The binder, a nanobody, covered a patch of the Paenibacillus UPF0102 protein A7K91_02555 where a helix rich in charged residues turns through a short loop into a strand bearing hydrophobic side chains. All structures and effects on binding described here came from computation rather than experiment.

Target sequence: MSDRRKKTGQLGEREACRRLIEEGYMIRDVNWRCRSGEIDVVAEVDNRIVFIEVRSRSISSLGRFGTAAESVDYRKMQKIRNVAAVYLRQKGLQERAVRFDVITVAFHLGSGDFGSRDGEVIEGGASPLIKDYRHYTGAF

Starting nanobody: QLQLVESGGGLVQAGGSMRLSCAASGSISGDQMGWHRQAPGKQRELVAAIGKKNTATDDSVKGRFTISRDNTKNTVYLQMNSLKVEDTAVYYCARIELGPGIETYWGQGTQVTVSS

Folding the sequences together gives this model.
Amino acid sequence: MSDRRKKTGQLGEREACRRLIEEGYMIRDVNWRCRSGEIDVVAEVDNRIVFIEVRSRSISSLGRFGTAAESVDYRKMQKIRNVAAVYLRQKGLQERAVRFDVITVAFHLGSGDFGSRDGEVIEGGASPLIKDYRHYTGAF
Amino acid sequence: QLQLVESGGGLVQAGGSMRLSCAASGSISGDQMGWHRQAPGKQRELVAAIGKKNTATDDSVKGRFTISRDNTKNTVYLQMNSLKVEDTAVYYCARIELGPGIETYWGQGTQVTVSS
């Protein structure tokens, strides 16, 4: 995974959490890991535990992706469900209703730490330009 | 840089009540704030959290503990009623900050000891 893709993923997770909080979700964990894998964001809304896969991509100024967009395939969905079961057991939340969501975030390539050409720094976590943001509730 | 200072801990008899306060040095409006606790020999666990529109409370304290906030005073509270010996722990105020990354900021903690 390239450094640009890692940074894009972190920015996507930040934007997802910001929007989730604004929409009334409670963030429980971010990048939660166990032996079986990881979950990008675990949140709670209306007494429901929500497991969220965040997909991020960058878009060049010419309308091209800096990297190929990733999709959530069946095997990844099953892994997330397995990791979620571990999470629920470890946290004592087995009686809660659950939901599995996908959030997609597309950034303009010239934003944030990708956009410094001549040493210009956007300090303090300046937000990149968001081109598209979608939240697919119950996506799997 | 935001500082979180907890107060209100101490010794209390089982069945009693206690209110913890967490004063922030700056605005907490719009932030998710919470209380966690760490009992001897256990991992730090979420007790209660408060966001923009709602709260969440761990099942072990539901009905006994209430989280609240006063954004004009930049303060978060944990009202603890019907205290039990198993509530004995260090209680930490927490803030999820959405800066360059996602970070949780912690206070120093305040000891709550519930005696039988």

Numbering is sequential along each chain, with no antibody scheme, and all mutations are the binder's. At the start, Gln32 in CDR1 and Asn54 in CDR2 hydrogen-bonded to the target backbone at Ile27 and Gly24, respectively. CDR3 lay against the helix and strand, and framework Asp59 formed a salt bridge with target Arg96.

## Trial 1: Ala49Arg and Lys53Thr

After Ala49Arg and Lys53Thr in CDR2, the predicted interface was less stable. Ala49 had only grazed target Met26, whereas arginine packed against target Ile27 and hydrogen-bonded to its backbone. Threonine lost the lysine's contact with target Gly24. Elsewhere, binder Leu46 reached target Arg28, and binder Leu98 left target Cys17. Neither mutation could be blamed alone, and the starting design remained the baseline.

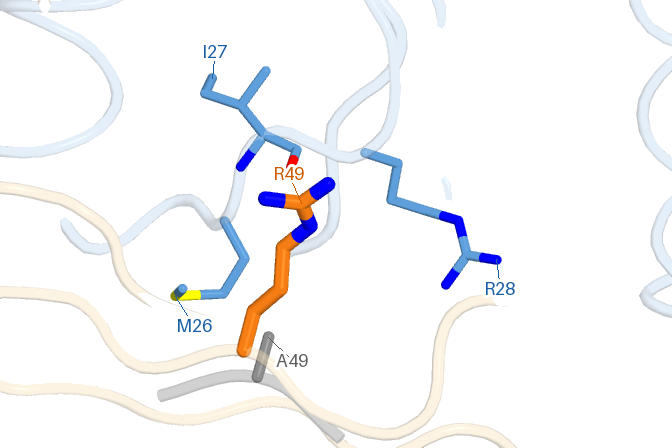
Ala49Arg near target Met26, Ile27 and Arg28, with the old side chain gray, the new one orange and target residues blue. Only one of the repeated predictions is pictured each time, with dashes for its possible hydrogen bonds; some don't hold up in repeat predictions, and the text doesn't count them.

## Trial 2: Leu98Glu

Leu98Glu in CDR3 was computationally classified as strongly affinity-reducing and was discarded. Leucine had rested against target Cys17 and Arg18, but the mutant could not be placed reliably. Despite the nearby positive charge, this spot probably suited a nonpolar side chain.

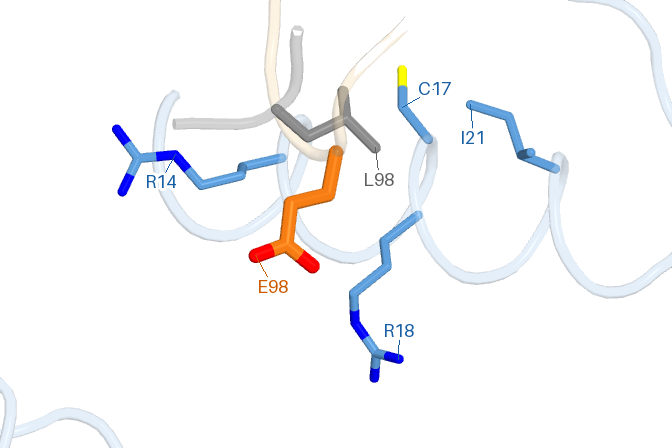
Leu98Glu beside target Arg14, Cys17, Arg18 and Ile21.

## Trial 3: Pro100Gln and Ile102Arg

With Pro100Gln and Ile102Arg in CDR3, the binder was expected to bind far less avidly than the baseline. Pro100 had brushed target Arg14, while Ile102 had packed among target Glu13, Arg14, Cys17 and Val30. No dependable binding mode emerged. A long, charged arginine may have fitted that niche poorly, though the mutations were not separated. Both were dropped.

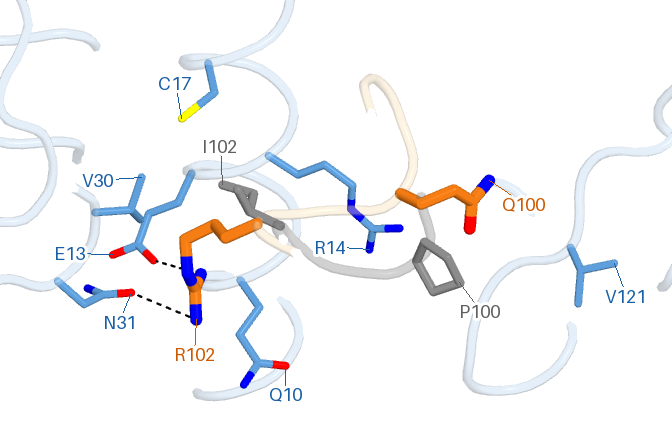
Pro100Gln and Ile102Arg with target residues including Glu13, Arg14, Cys17 and Val30.

## Trial 4: Ile102Pro

The modelled interface after Ile102Pro was about as stable as before. Proline kept all of isoleucine's partners, suggesting that another compact nonpolar residue could serve. The binder shifted, losing both the Asp59 salt bridge to target Arg96 and the like-charge approach of its Lys62 to that arginine. The baseline stood.

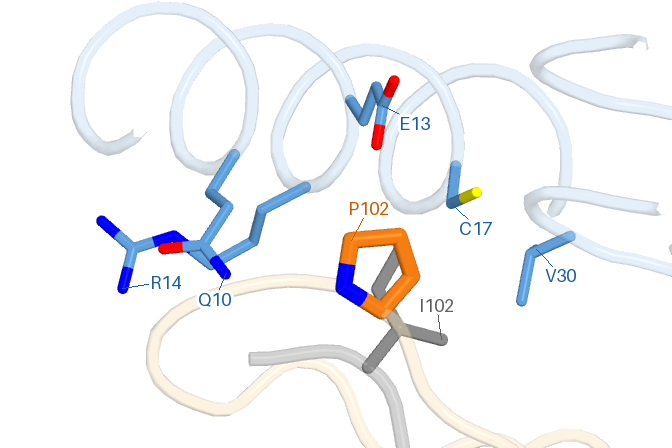
Ile102Pro against target Glu13, Arg14, Cys17 and Val30.

## Trial 5: Ile96Arg

The prediction classed Ile96Arg in CDR3 as affinity-reducing. Isoleucine had leaned on target Ile27, and with arginine the binder's placement became uncertain. Putting a charge into this hydrophobic pairing was the likely cost, and isoleucine stayed.

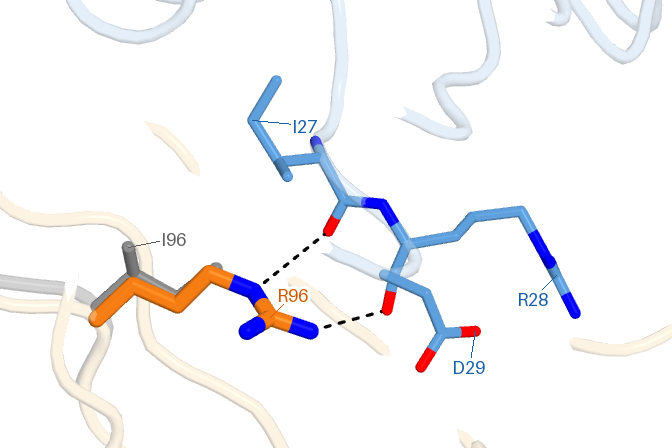
Ile96Arg near target Ile27, Arg28 and Asp29.

## Trial 6: Asn54Leu

The binder with Asn54Leu in CDR2 was predicted to bind far less avidly than the baseline. Besides its hydrogen bond, asparagine had packed against target Gly24 and Met26; leucine gave no trustworthy bound arrangement. A purely nonpolar side chain may have been unsuitable beside the target loop's polar backbone. The mutation was dropped.

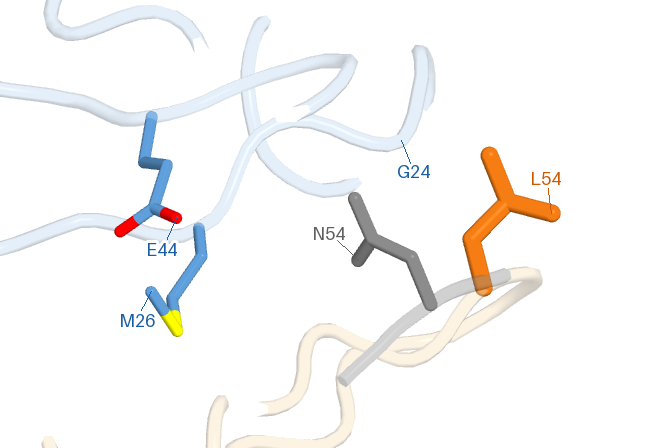
Asn54Leu beside target Gly24, Met26 and Glu44.

## Trial 7: Gly51Thr

Gly51Thr in CDR2 made the computed interface more stable. Glycine had scarcely reached target Met26, whereas threonine packed against both Met26 and Ile21, probably filling space between strand and helix. Binder Lys62 also no longer sat near target Arg96. Gly51Thr entered the baseline.

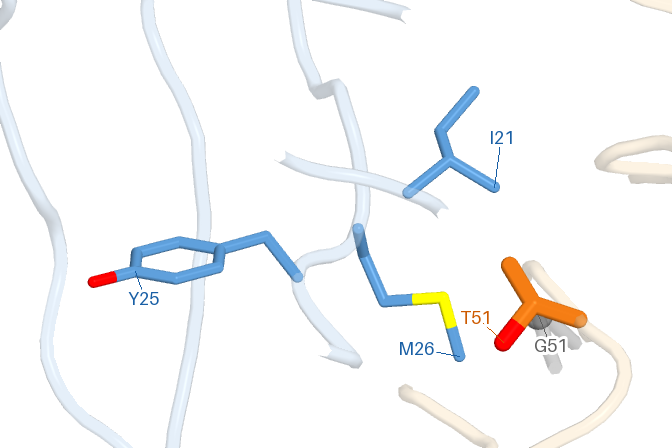
Gly51Thr with target Ile21, Tyr25 and Met26.

## Trial 8: Ile50Phe and Gly99Ala

Ile50Phe in CDR2 and Gly99Ala in CDR3 were together predicted to be affinity-reducing. Isoleucine had lightly touched target Met26, and phenylalanine found no lasting partner. Alanine merely brushed target Arg14, to which the glycine backbone had hydrogen-bonded. Either the lost bond or the added ring could have been responsible, and neither mutation was kept.

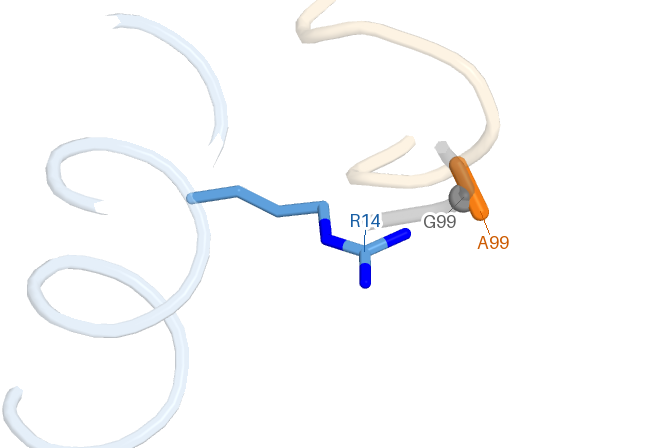
Gly99Ala next to target Arg14.

## Trial 9: Ile102Pro and Thr104Phe

Carrying Ile102Pro and Thr104Phe in CDR3, the binder was expected to bind more avidly than the baseline. Proline again preserved isoleucine's contacts. Threonine had made no consistent contact, but phenylalanine lay along target Ile27, Arg28 and Asp29, while binder Leu98 lost target Cys17. Since proline alone had been neutral on the earlier baseline, the ring plausibly supplied the gain, although it was never tested alone. Both mutations were carried forward.

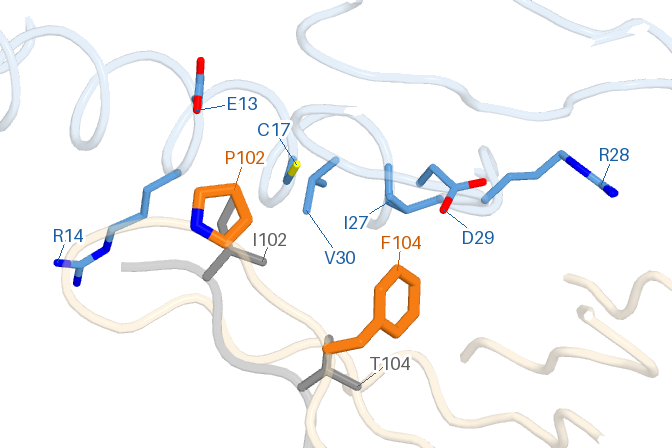
Ile102Pro and Thr104Phe with target Glu13, Arg14, Cys17 and Ile27 through Val30.

## Trial 10: Ile96Asp

After Ile96Asp, the predicted interface was far less stable. Isoleucine had packed against target Ile27, and the mutant had no convincing placement. With both charges now disfavored here, the position appeared to need hydrophobic contact. The baseline kept isoleucine.

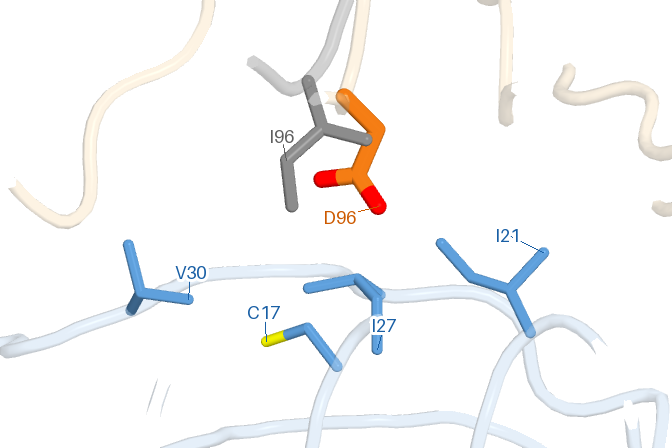
Ile96Asp among target Cys17, Ile21, Ile27 and Val30.

## Trial 11: Ala56Leu

Ala56Leu in CDR2 was computationally classified as affinity-enhancing. Leucine retained alanine's contact with target Met26 and extended to target Glu44, so broader packing probably helped. Elsewhere, binder Asp58 gained a salt bridge with target Arg28 and binder Asn54 settled against Met26, while binder Phe104 lost target Ile27. Ala56Leu joined the baseline.

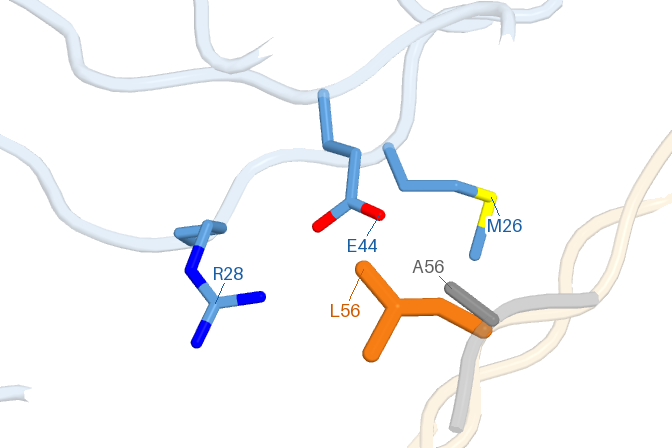
Ala56Leu near target Met26, Arg28 and Glu44.

## Trial 12: Thr55Ile

The binder with Thr55Ile in CDR2 was predicted to bind about as avidly as the baseline. Threonine had only skimmed target Met26, and isoleucine made no persistent contact, so little seemed to be at stake. Threonine stayed.

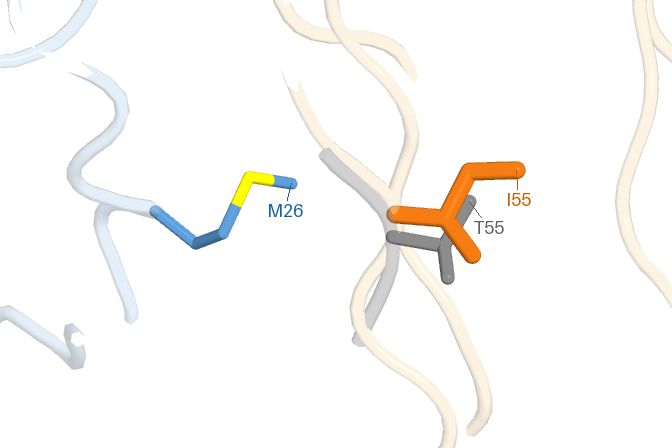
Thr55Ile near target Met26.

## Trial 13: Gly101His

Gly101His in CDR3 left the modelled interface about as stable as before. Glycine had grazed target Gln10 and Arg14. Histidine packed against Gln10, and binder Asp59 gained packing with target Arg96. Why these added contacts brought no benefit was unclear, and the mutation was not kept.

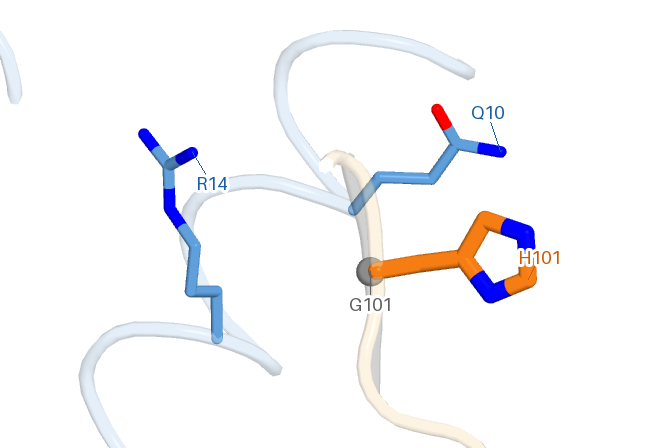
Gly101His beside target Gln10 and Arg14.

## Trial 14: Asn54Glu

The predicted class for Asn54Glu was roughly affinity-neutral. Glutamate packed against target Gly24 and Met26 without asparagine's hydrogen bond to the Gly24 backbone. Set beside Asn54Leu, this suggested that polarity or shape mattered more than that particular bond. Asparagine remained in the baseline.

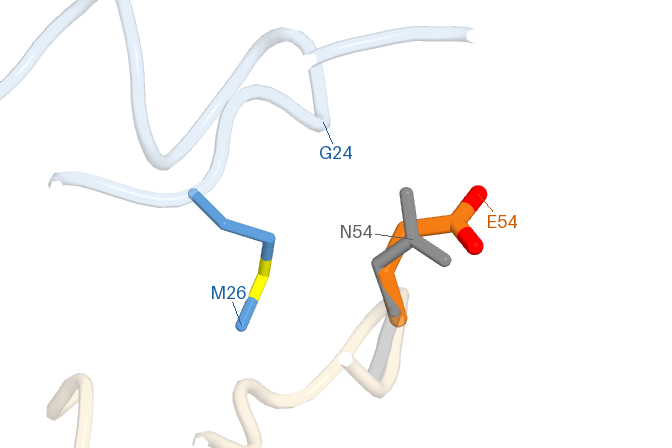
Asn54Glu with target Gly24 and Met26.

## Trial 15: Gly30Val

With Gly30Val in CDR1, the binder was expected to bind about as avidly as the baseline. Neither residue steadily engaged the target, which probably explained the result, although binder Phe104 picked up contact with target Asp29. The baseline was unchanged.

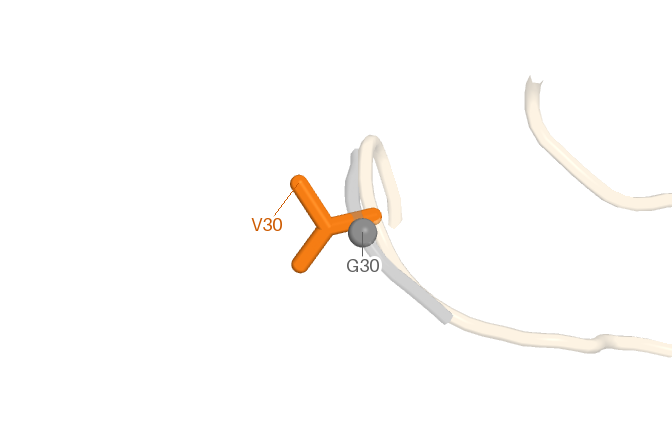
Gly30Val, with no target residue close enough to draw.

## Trial 16: Pro100Tyr

The computed interface after Pro100Tyr in CDR3 was about as stable as before. Proline had made glancing contact with target Gln10, Leu11 and Arg14, and tyrosine only brushed Gln10, suggesting a peripheral position. Binder Phe104 again reached target Asp29. The mutation was not retained.

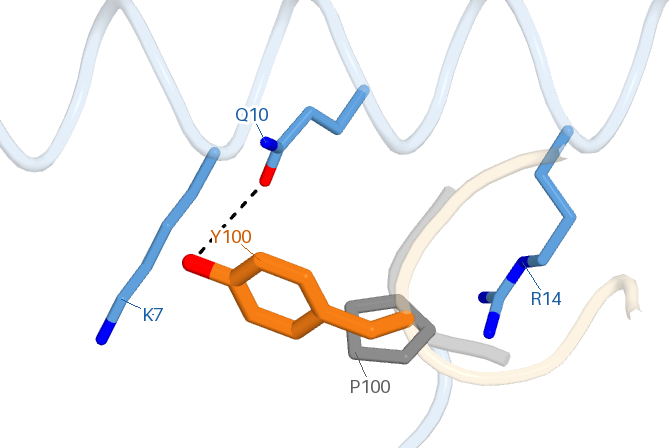
Pro100Tyr near target Lys7, Gln10 and Arg14.

## The resulting design

The best design carried Gly51Thr, Ala56Leu, Ile102Pro and Thr104Phe. Its interface was confidently modelled, and its predicted binding was far better than at the start.

Final sequence: QLQLVESGGGLVQAGGSMRLSCAASGSISGDQMGWHRQAPGKQRELVAAITKKNTLTDDSVKGRFTISRDNTKNTVYLQMNSLKVEDTAVYYCARIELGPGPEFYWGQGTQVTVSS

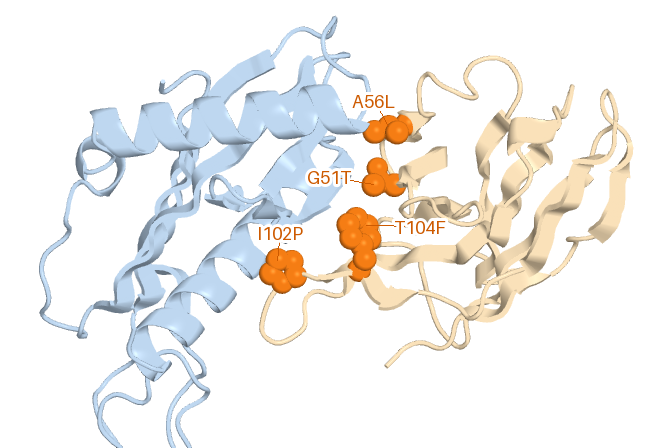
The whole final complex, with the target pale blue, the binder pale orange and side chains that differ from the start as orange spheres.

The predictions favored fuller packing around the target strand from Met26 to Arg28. On the binder, that meant a small branched residue such as threonine at 51, leucine at 56, hydrophobic isoleucine at 96 and probably an aromatic ring at 104. Against the target helix, they favored nonpolar Leu98 and either isoleucine or proline at binder position 102.

Polar contacts framed this packing. Binder Gln32, Lys53 and Asn54 hydrogen-bonded to the target backbone, the binder's Gly99 backbone bonded to target Arg14, and binder Asp58 and Asp59 paired with target Arg28 and Arg96, respectively. Of these, only position 54 was varied alone, and it appeared to need a polar side chain.

The predictions argued against either charge at binder position 96, glutamate at 98 and leucine at 54. Ala49Arg with Lys53Thr, Ile50Phe with Gly99Ala, and Pro100Gln with Ile102Arg were disfavored as pairs. Larger side chains at binder positions 30, 55, 100 and 101 offered no predicted advantage.